# Substitutions in an antibody Fv directed at FeoA

The target is FeoA from Burkholderiales, a small protein of the bacterial ferrous iron transport system. The site of interest is a stretch of β-strands and their adjoining loops.

Target sequence: MNGAAAAAISLDQLPSHQWATVLDVSRPDEAEERELVLRLTEIGFVPGEVVRIVASGVPGREPLAVRLGHTTFALRRHEAALVRVLPGAAGHG

Starting Fv: VH: EVKLLESGGGLVQPGGSLKLSCAASGFTFSEDLMNWVRQAPGKGLEWIGEIIPDSSIINYTPSLKDKFIISRDNAKNTLYLQMIKVRSEDTALYYCVRESMDYPGGMSWGQGTLVTVSA VL: QAVVTQESALTTSPGETVTLTCRSSTGAVANAGSANWVQEKPDHLFTGLIGGTSNRIPGVPARFSGSLIGDKAALTITGAQTEDEAIYFCALFYDTHYVFGGGTKLTVL

The predicted pose of the binder on its target:
């Protein structure tokens, strides 16, 4: 009945102030994106982690302020697009 | 325990300026999103704006963005609200509001500081 | 400009279940992002109750729950108590900013 469950989306498509759980980081076709994927994984975008878009710049909704654990990261949309998430999982124990 | 103490309110003439402060303790101020909210006498709540931890994003209610400047000093655990060219409708209690990043929408409120705009 | 609408007043009795609603002028609340609920008691005492539409903030009594009902956000108090007499505000997030509703005065008789 409630719309809490959703299909997996990329992090850049997550509405602000909603929580989601990281599923994975996409496998990129480009060498530059491979290095970015490694860095995203190193800072903590790994399966099971809870994330939230806490704010976005206007206009264009960029950069995205992304909360992961106790740290907030500013990501460009193309960086966030590499992270797949499942919306609506946060806050239920 | 989270504590938020607003200060700097008082009587100000129309067209004047005023800078409000909010001293924060009981949490890691530098990690949390901070907000200002106001309540005019006998009225409901009006969200003014938010500022993220590193100040790289500051958002305002669109109709208010030319009236206020939000800033923060993480070294001093202090949130600020600069009021610009105040008008009588800016008379209100001004609240510092912390949004906890550990609990979605977990807001902690200060006691408010009163700004009175009077000729 | 988005407008958030709440019942102006509701009356209930101790032990009863009461539901307060929060409607967005722009469409379904799910499209307006997360909904938050805040309680105001006398002398401007504000306490957050619900965040992210359904997440009860730690320390808030279990009788408070948040949900979506149809196009609206809802706050349900299951087994209202006399100390629940208060004004309840919802806030809806519209991409970059919150808009508060006008508040519902809940009377518990």
């Amino acid at each position: 009945m409630n719309g809490a469950a959703a299909a997996a989306i990329s992090l850049d498509q997550l509405p602000s102030h909603q929580w989601a759980t990281v599923l994975d980081v996409s496998r990129p076709d480009e060498a530059e994106e491979r290095e970015l994927v490694l860095r995203l994984t190193e800072i903590g975008f790994v399966p099971g982690e809870v994330v939230r878009i806490v704010a976005s710049g206007v206009p264009g909704r960029e950069p995205l302020a992304v909360r992961l654990g106790h740290t907030t990261f500013a990501l460009r949309r193309h960086e966030a697009a590499l992270v797949r998430v499942l919306p609506g999982a946060a806050g239920h124990g | 325990e989270v504590k938020l103490l607003e200060s700097g309110g008082g009587l100000v003439q129309p067209g004047g300026s005023l800078k409000l402060s909010c001293a924060a303790s009981g949490f890691t101020f530098s990690e949390d999103l901070m907000n200002w909210v106001r309540q005019a006498p006998g009225k409901g709540l009006e969200w003014i704006g938010e500022i993220i931890p590193d100040s790289s994003i500051i958002n305002y209610t669109p109709s208010l963005k030319d009236k206020f400047i939000i800033s923060r000093d993480n070294a001093k655990n202090t949130l600020y609200l600069q009021m610009i060219k105040v008008r009588s409708e800016d008379t209100a209690l001004y609240y510092c509001v912390r949004e906890s990043m550990d609990y979605p929408g977990g807001m902690s409120w200060g006691q408010g500081t009163l700004v009175t705009v009077s000729a | 400009q988005a407008v958030v609408t709440q019942e102006s007043a509701l009356t209930t009795s101790p032990g009863e279940t009461v539901t307060l609603t929060c409607r967005s002028s722009t469409g379904a609340v799910a499209n307006a992002g997360s909904a938050n609920w805040v309680q105001e008691k006398p002398d401007h005492l504000f306490t957050g109750l619900i965040g992210g539409t359904s997440n009860r903030i730690p320390g808030v009594p279990a009788r408070f729950s948040g949900s979506l009902i149809g196009d609206k956000a809802a706050l349900t108090i299951t087994g209202a108590q006399t100390e629940d007499e208060a004004i309840y505000f919802c806030a809806l997030f519209y991409d970059t900013h919150y808009v508060f509703g006008g508040g519902t005065k809940l009377t518990v008789l």

Numbering is sequential along each chain shown, not an antibody scheme. The target's strands carry nonpolar Val54, Pro63 and Ala65 alongside Arg52, Arg67 and Thr72, while its loops contribute Ser16, His17, Trp19 and Arg61. All structures, and all verdicts on whether a substitution helps, harms or preserves binding, are computed rather than measured. The starting Fv has no reliably modelled position on the target.

## Step 1: CDR-H2

Heavy-chain Asn59Leu is predicted to bind worse than the starting design. An amide able to form hydrogen bonds gives way to a hydrocarbon of similar size. Neither version is placed reliably on FeoA, so contacts cannot explain the result.

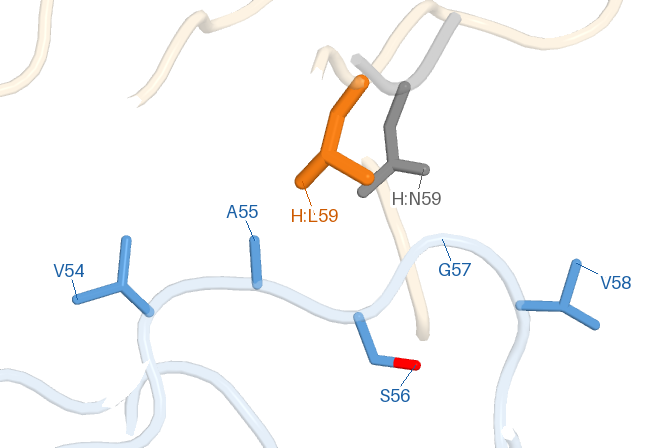
Heavy-chain Asn59Leu, with the old side chain in gray, the new one in orange and target residues Val54 to Val58 in blue. In every panel, a dashed line is a polar contact in that particular model; a bond that most other predictions lack is treated as absent in the text.

## Step 2: CDR-H2

Heavy-chain Ile57Val scores below the starting design. Valine keeps the branched, nonpolar character but is one carbon smaller. Side-chain bulk may matter here, although the binding geometry is too uncertain to show why.

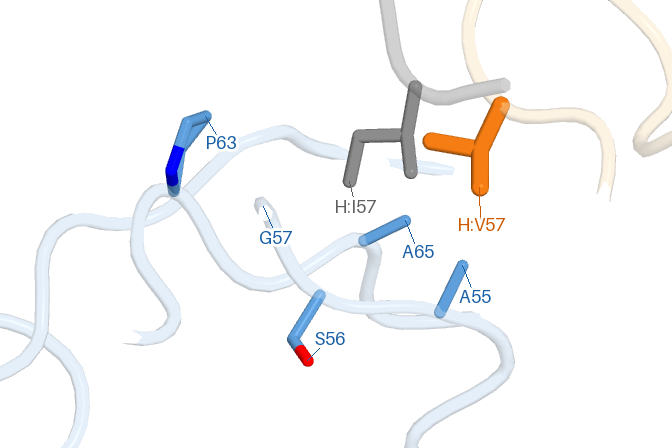
Heavy-chain Ile57Val beside target Ser56, Pro63 and Ala65.

## Step 3: CDR-H2

Heavy-chain Glu50Trp + Ile57Ser is a poorer predicted binder than the start. An acid becomes a large aromatic residue, and a hydrophobic side chain becomes small and polar. The complex remains ill defined, and the two effects cannot be separated.

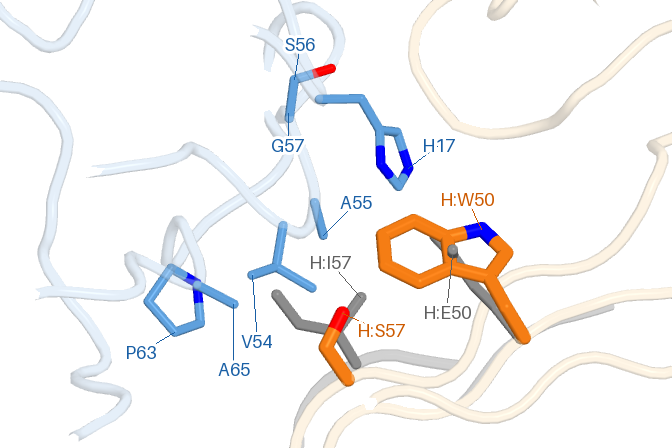
Heavy-chain Glu50Trp + Ile57Ser with target His17, Val54, Pro63 and Ala65.

## Step 4: CDR-H2 and CDR-L3

Heavy-chain Glu50His + Ile52Phe, together with light-chain Phe93Gln, makes the Fv less likely to bind than the start, by the model. The heavy chain gains rings while the light chain trades one for an amide. No dependable contacts indicate which change is responsible.

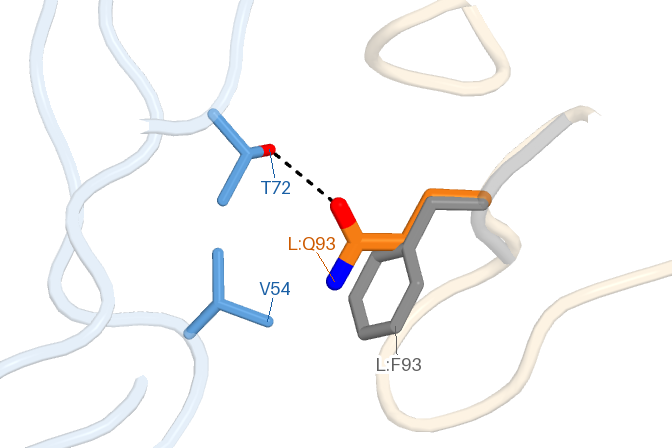
Light-chain Phe93Gln, with the old binder laid onto the new pose and target Val54 and Thr72 drawn.

## Step 5: CDR-H1, CDR-H2 and CDR-L3

With heavy-chain Leu33Val + Asn59Tyr and light-chain Tyr98Arg, the Fv is predicted to bind more weakly than the start. These substitutions shorten an aliphatic side chain, enlarge a polar one and add a positive charge. Placement on FeoA is still uncertain, leaving the cause open.

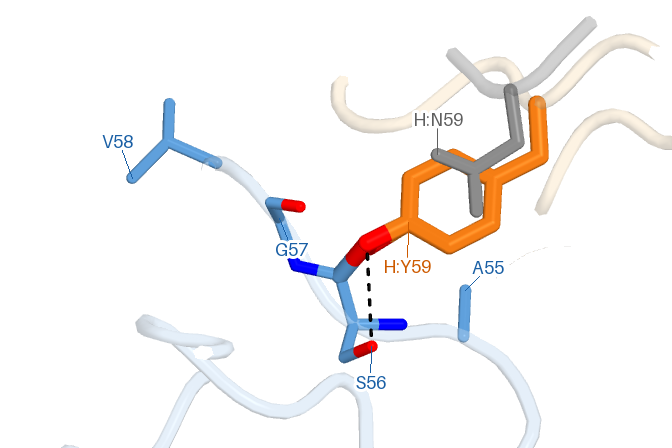
Heavy-chain Asn59Tyr near target residues Ala55 to Val58.

## Step 6: CDR-H2, CDR-L1 and CDR-L3

Heavy-chain Ile52Leu with light-chain Ser34Gln + Phe93Ile scores below the start. The first moves a branch point, the second lengthens a polar side chain and the third removes an aromatic ring. No trustworthy interface emerges to account for the decline.

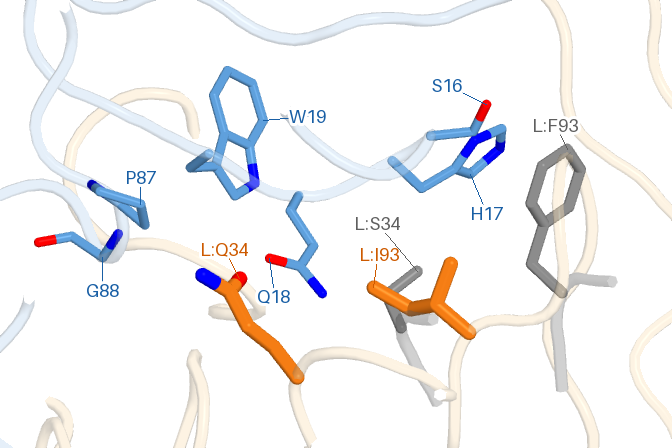
Light-chain Ser34Gln + Phe93Ile with target residues Ser16 to Trp19, Pro87 and Gly88.

## Step 7: CDR-H3

Heavy-chain Glu99Asp scores about level with the start. The side chain loses a methylene group but keeps its charge, and the Fv still lacks a settled orientation. The starting sequence remains the best design so far.

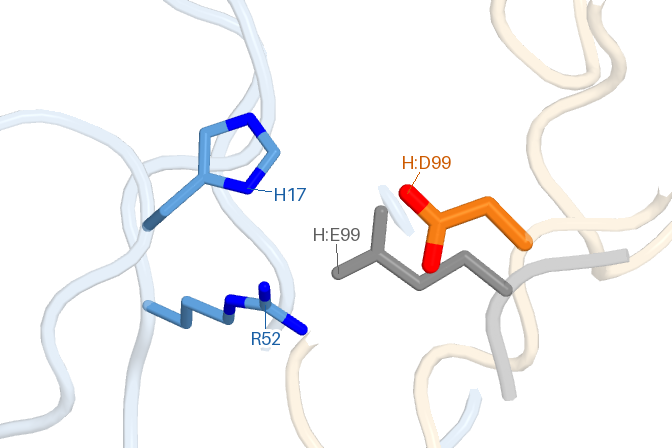
Heavy-chain Glu99Asp with target His17 and Arg52.

## Step 8: CDR-H2

Heavy-chain Pro53Arg is predicted to bind worse than the start. Proline restrains a loop's backbone, whereas arginine is long, flexible and positive. Either lost rigidity or added charge could be unfavorable, but there are no reliable contacts to distinguish them.

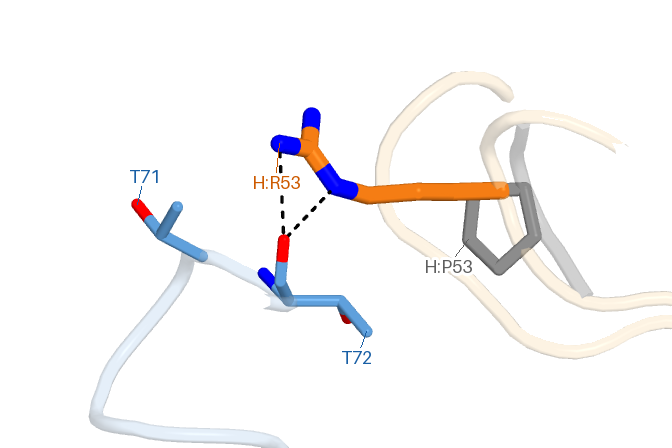
Heavy-chain Pro53Arg beside target Thr71 and Thr72.

## Step 9: CDR-L3

Light-chain Phe93His is predicted to bind better than the start and becomes the best design so far. The previously unplaced Fv now adopts a defined pose, in which the new histidine rests against target His17 and hydrogen-bonds to it.

Histidine keeps a flat ring while adding nitrogens that can donate or accept hydrogen bonds, and this pairing plausibly explains the gain. Glutamine and isoleucine, tried here earlier, lack the ring, although both came with other substitutions.

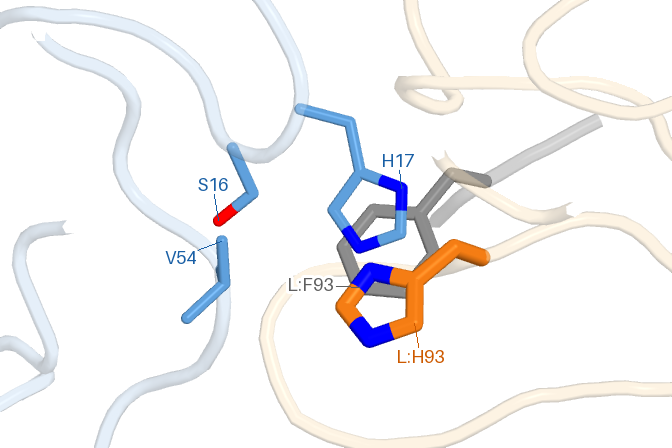
Light-chain Phe93His with target Ser16, His17 and Val54.

## Step 10: CDR-H3, CDR-L1 and CDR-L3

Heavy-chain Asp102Gly with light-chain Ser34Asn + Asp95Asn scores far below the best design so far and is dropped. Beforehand, light-chain Ser34 packs against and hydrogen-bonds to target His17, and the backbone of light-chain Asp95 hydrogen-bonds to target Ser56. Heavy-chain Asp102 only grazes target His92 and Gly93.

Afterwards, the Fv can no longer be placed with confidence. Removing two acids may be costly against an arginine-rich site, but no single substitution can be blamed.

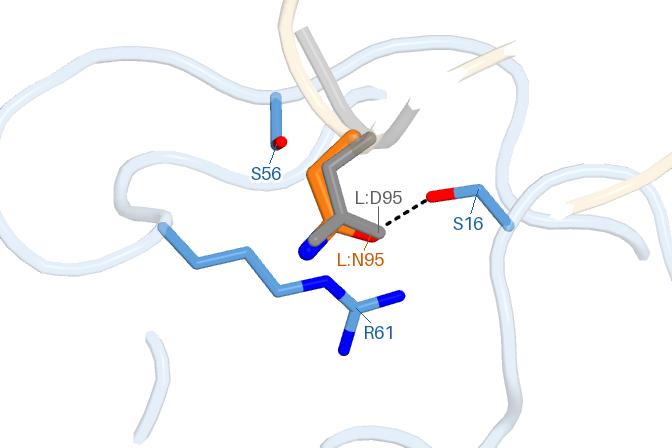
Light-chain Asp95Asn with target Ser16, Ser56 and Arg61.

## Step 11: CDR-H3 and CDR-L1

Heavy-chain Tyr103Pro + light-chain Ser34Asp gives a better predicted binder than the best design so far, and both are carried forward. Light-chain residue 34 gives up its hydrogen bond to target His17 but still lies against it, and the new carboxylate forms a salt bridge with target Arg52. Light-chain Asp95 also gains a hydrogen bond between its backbone and that of target Ser56.

The charge pairing is an attractive explanation. Heavy-chain residue 103 makes no lasting target contact in either form, yet proline could contribute by shaping the loop.

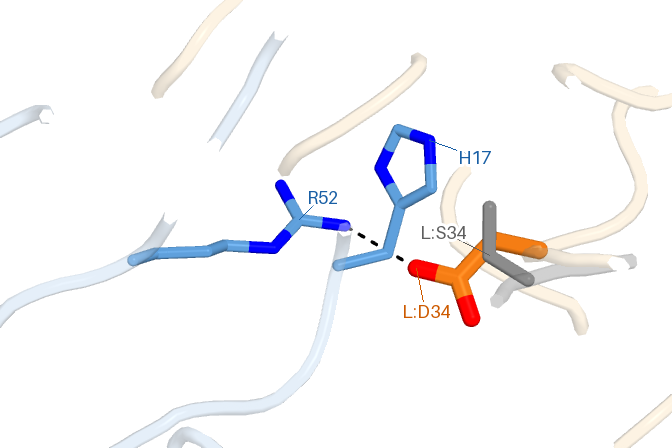
Light-chain Ser34Asp with target His17 and Arg52.

## Step 12: CDR-H2 and CDR-H3

Heavy-chain Ser55Ala + Glu99Asp + Met101Gln is predicted to bind more tightly than the best design so far, and all three are kept. Like methionine, heavy-chain Gln101 lies against target Val54 and Arg67, but its amide adds a hydrogen bond to target Arg52. A side chain of similar length with a polar tip seems suited to this border between nonpolar and charged surface.

Heavy-chain residues 55 and 99 have no persistent target contact before or after, and Glu99Asp alone was neutral in the starting background. This suggests a role for Met101Gln without isolating it.

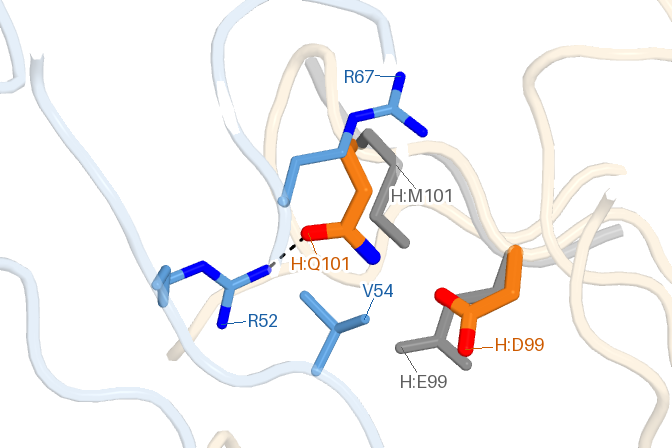
Heavy-chain Glu99Asp + Met101Gln with target Arg52, Val54 and Arg67.

## Step 13: CDR-L3

Light-chain Asp95Trp is far less likely to bind than the best design so far, by the model, and is not kept. The aspartate hydrogen-bonds to target Ser16, pairs its backbone with that of target Ser56 and forms a salt bridge with target Arg61. With tryptophan, the defined pose is lost. A bulky neutral ring cannot replace the charge pairing and probably fits this polar spot poorly.

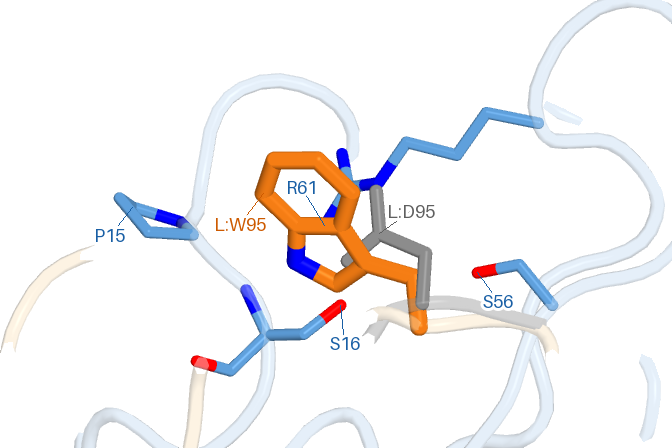
Light-chain Asp95Trp laid onto the earlier design's pose, with target Ser16, Ser56 and Arg61.

## Step 14: CDR-H2

Heavy-chain Ile57Thr is predicted to bind much more weakly than the best design so far, so isoleucine stays. Isoleucine nestles against target Pro63 and Ala65, whereas the threonine variant has no reliable placement. Threonine is smaller and would present a hydroxyl to a nonpolar patch. Since valine also lost ground in step 2, size as well as hydrophobicity appears to count.

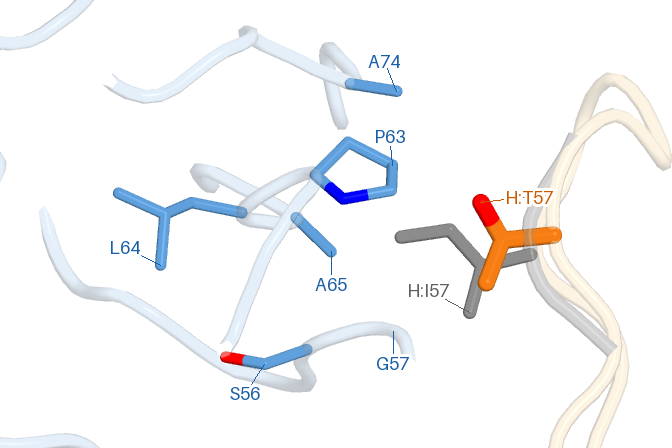
Heavy-chain Ile57Thr laid onto the earlier design's pose, with target Pro63, Leu64 and Ala65.

## Step 15: CDR-H3

Heavy-chain Pro104Leu scores far below the best design so far and is discarded. Proline sits against target Trp19 and Arg52, but leucine holds no consistent contact, and the Fv shifts. Heavy-chain Pro103 now meets target Trp19. Meanwhile, light-chain His93 loses contact with target Ala55, and light-chain Asp95 loses its hydrogen bonds to target Ser16 and Ser56.

Proline rings often pack well on aromatic faces. This one may also hold the loop in a shape that keeps the light chain in register.

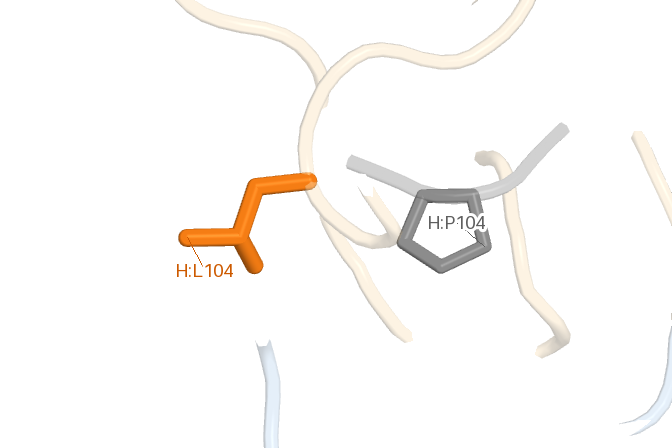
Heavy-chain Pro104Leu, with the old binder laid onto the new pose and no target residue close enough to draw.

## Step 16: CDR-H1 and CDR-L1

Heavy-chain Glu31Ser + Leu33Ile with light-chain Asp34Ile yields a much poorer predicted binder than the best design so far, and none is retained. Heavy-chain residue 31 keeps its backbone hydrogen bond to target Arg67, and heavy-chain residue 33 still touches target Val54. Light-chain Ile34 maintains packing with target His17 but loses the salt bridge to target Arg52. That loss is the likeliest cause, though the heavy-chain substitutions may contribute.

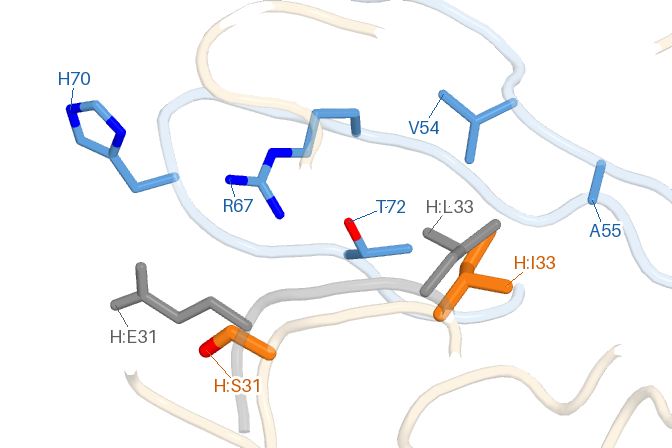
Heavy-chain Glu31Ser + Leu33Ile with target Val54, Arg67, His70 and Thr72.

## Step 17: CDR-H2 and CDR-L1

Heavy-chain Ile57Arg + light-chain Gly33Met is predicted to bind far worse than the best design so far and is set aside. Before the change, the isoleucine covers target Pro63 and Ala65, while the glycine just brushes target His17. Afterwards, the binding geometry is undefined. A charged side chain probably suits the nonpolar patch badly, consistent with the other losses on replacing this isoleucine, but methionine could also crowd CDR-L1.

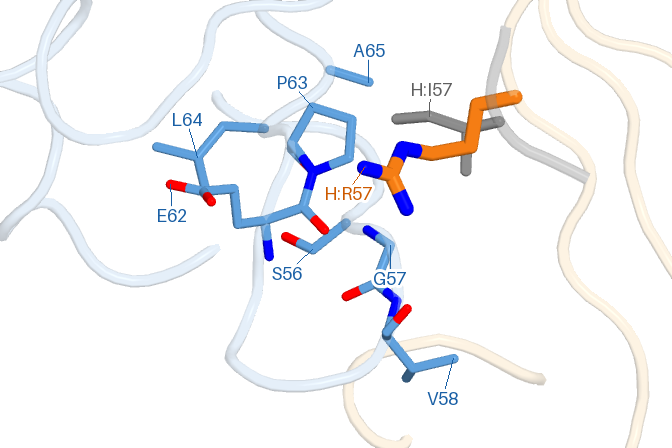
Heavy-chain Ile57Arg laid onto the earlier design's pose, with target Glu62, Pro63 and Ala65.

## The best design and what FeoA favors

The design from step 12 is the best overall. It carries heavy-chain Ser55Ala + Glu99Asp + Met101Gln + Tyr103Pro and light-chain Ser34Asp + Phe93His. It is predicted to bind far better than the start, with a confidently modelled interface.

Final Fv: VH: EVKLLESGGGLVQPGGSLKLSCAASGFTFSEDLMNWVRQAPGKGLEWIGEIIPDASIINYTPSLKDKFIISRDNAKNTLYLQMIKVRSEDTALYYCVRDSQDPPGGMSWGQGTLVTVSA VL: QAVVTQESALTTSPGETVTLTCRSSTGAVANAGDANWVQEKPDHLFTGLIGGTSNRIPGVPARFSGSLIGDKAALTITGAQTEDEAIYFCALHYDTHYVFGGGTKLTVL

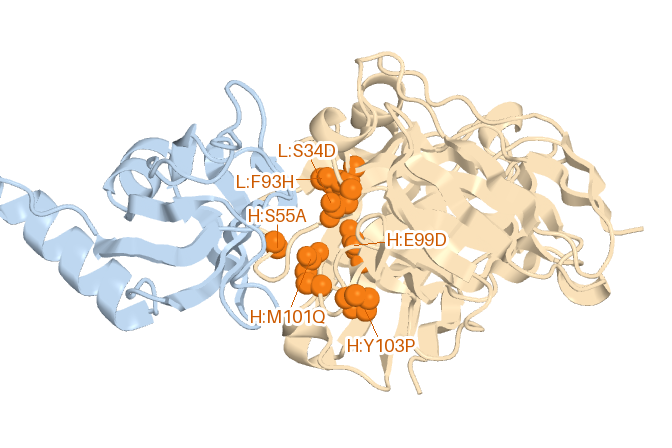
The final complex, with FeoA in pale blue, the Fv in pale orange and side chains that differ from the start as orange spheres.

On the light chain, the predictions favor polar complementarity. Light-chain His93, the only gain traced to a single substitution, offers target His17 a ring that both packs and hydrogen-bonds. Short acids at light-chain positions 34 and 95 pair with target Arg52 and Arg61, respectively, while light-chain Thr96 rests on target Ser56 and Val58.

On the heavy chain, they favor nonpolar packing: Ile57 on target Pro63 and Ala65, and Pro104 on target Trp19 and Arg52. Heavy-chain Leu33, Ile52 and Pro53 extend this cover to target Val54, Ala65 and Thr72, respectively. Amides appear suitable at heavy-chain Asn59, which hydrogen-bonds to the backbone of target Ser56, and heavy-chain Gln101, which reaches target Arg52. Heavy-chain Glu31 engages target Arg67 through its own backbone.

The predictions argue against removing the light-chain acids that face target arginines, making heavy-chain Ile57 smaller or polar, placing a hydrophobic residue at heavy-chain position 59, or giving up the prolines at heavy-chain positions 53 and 104.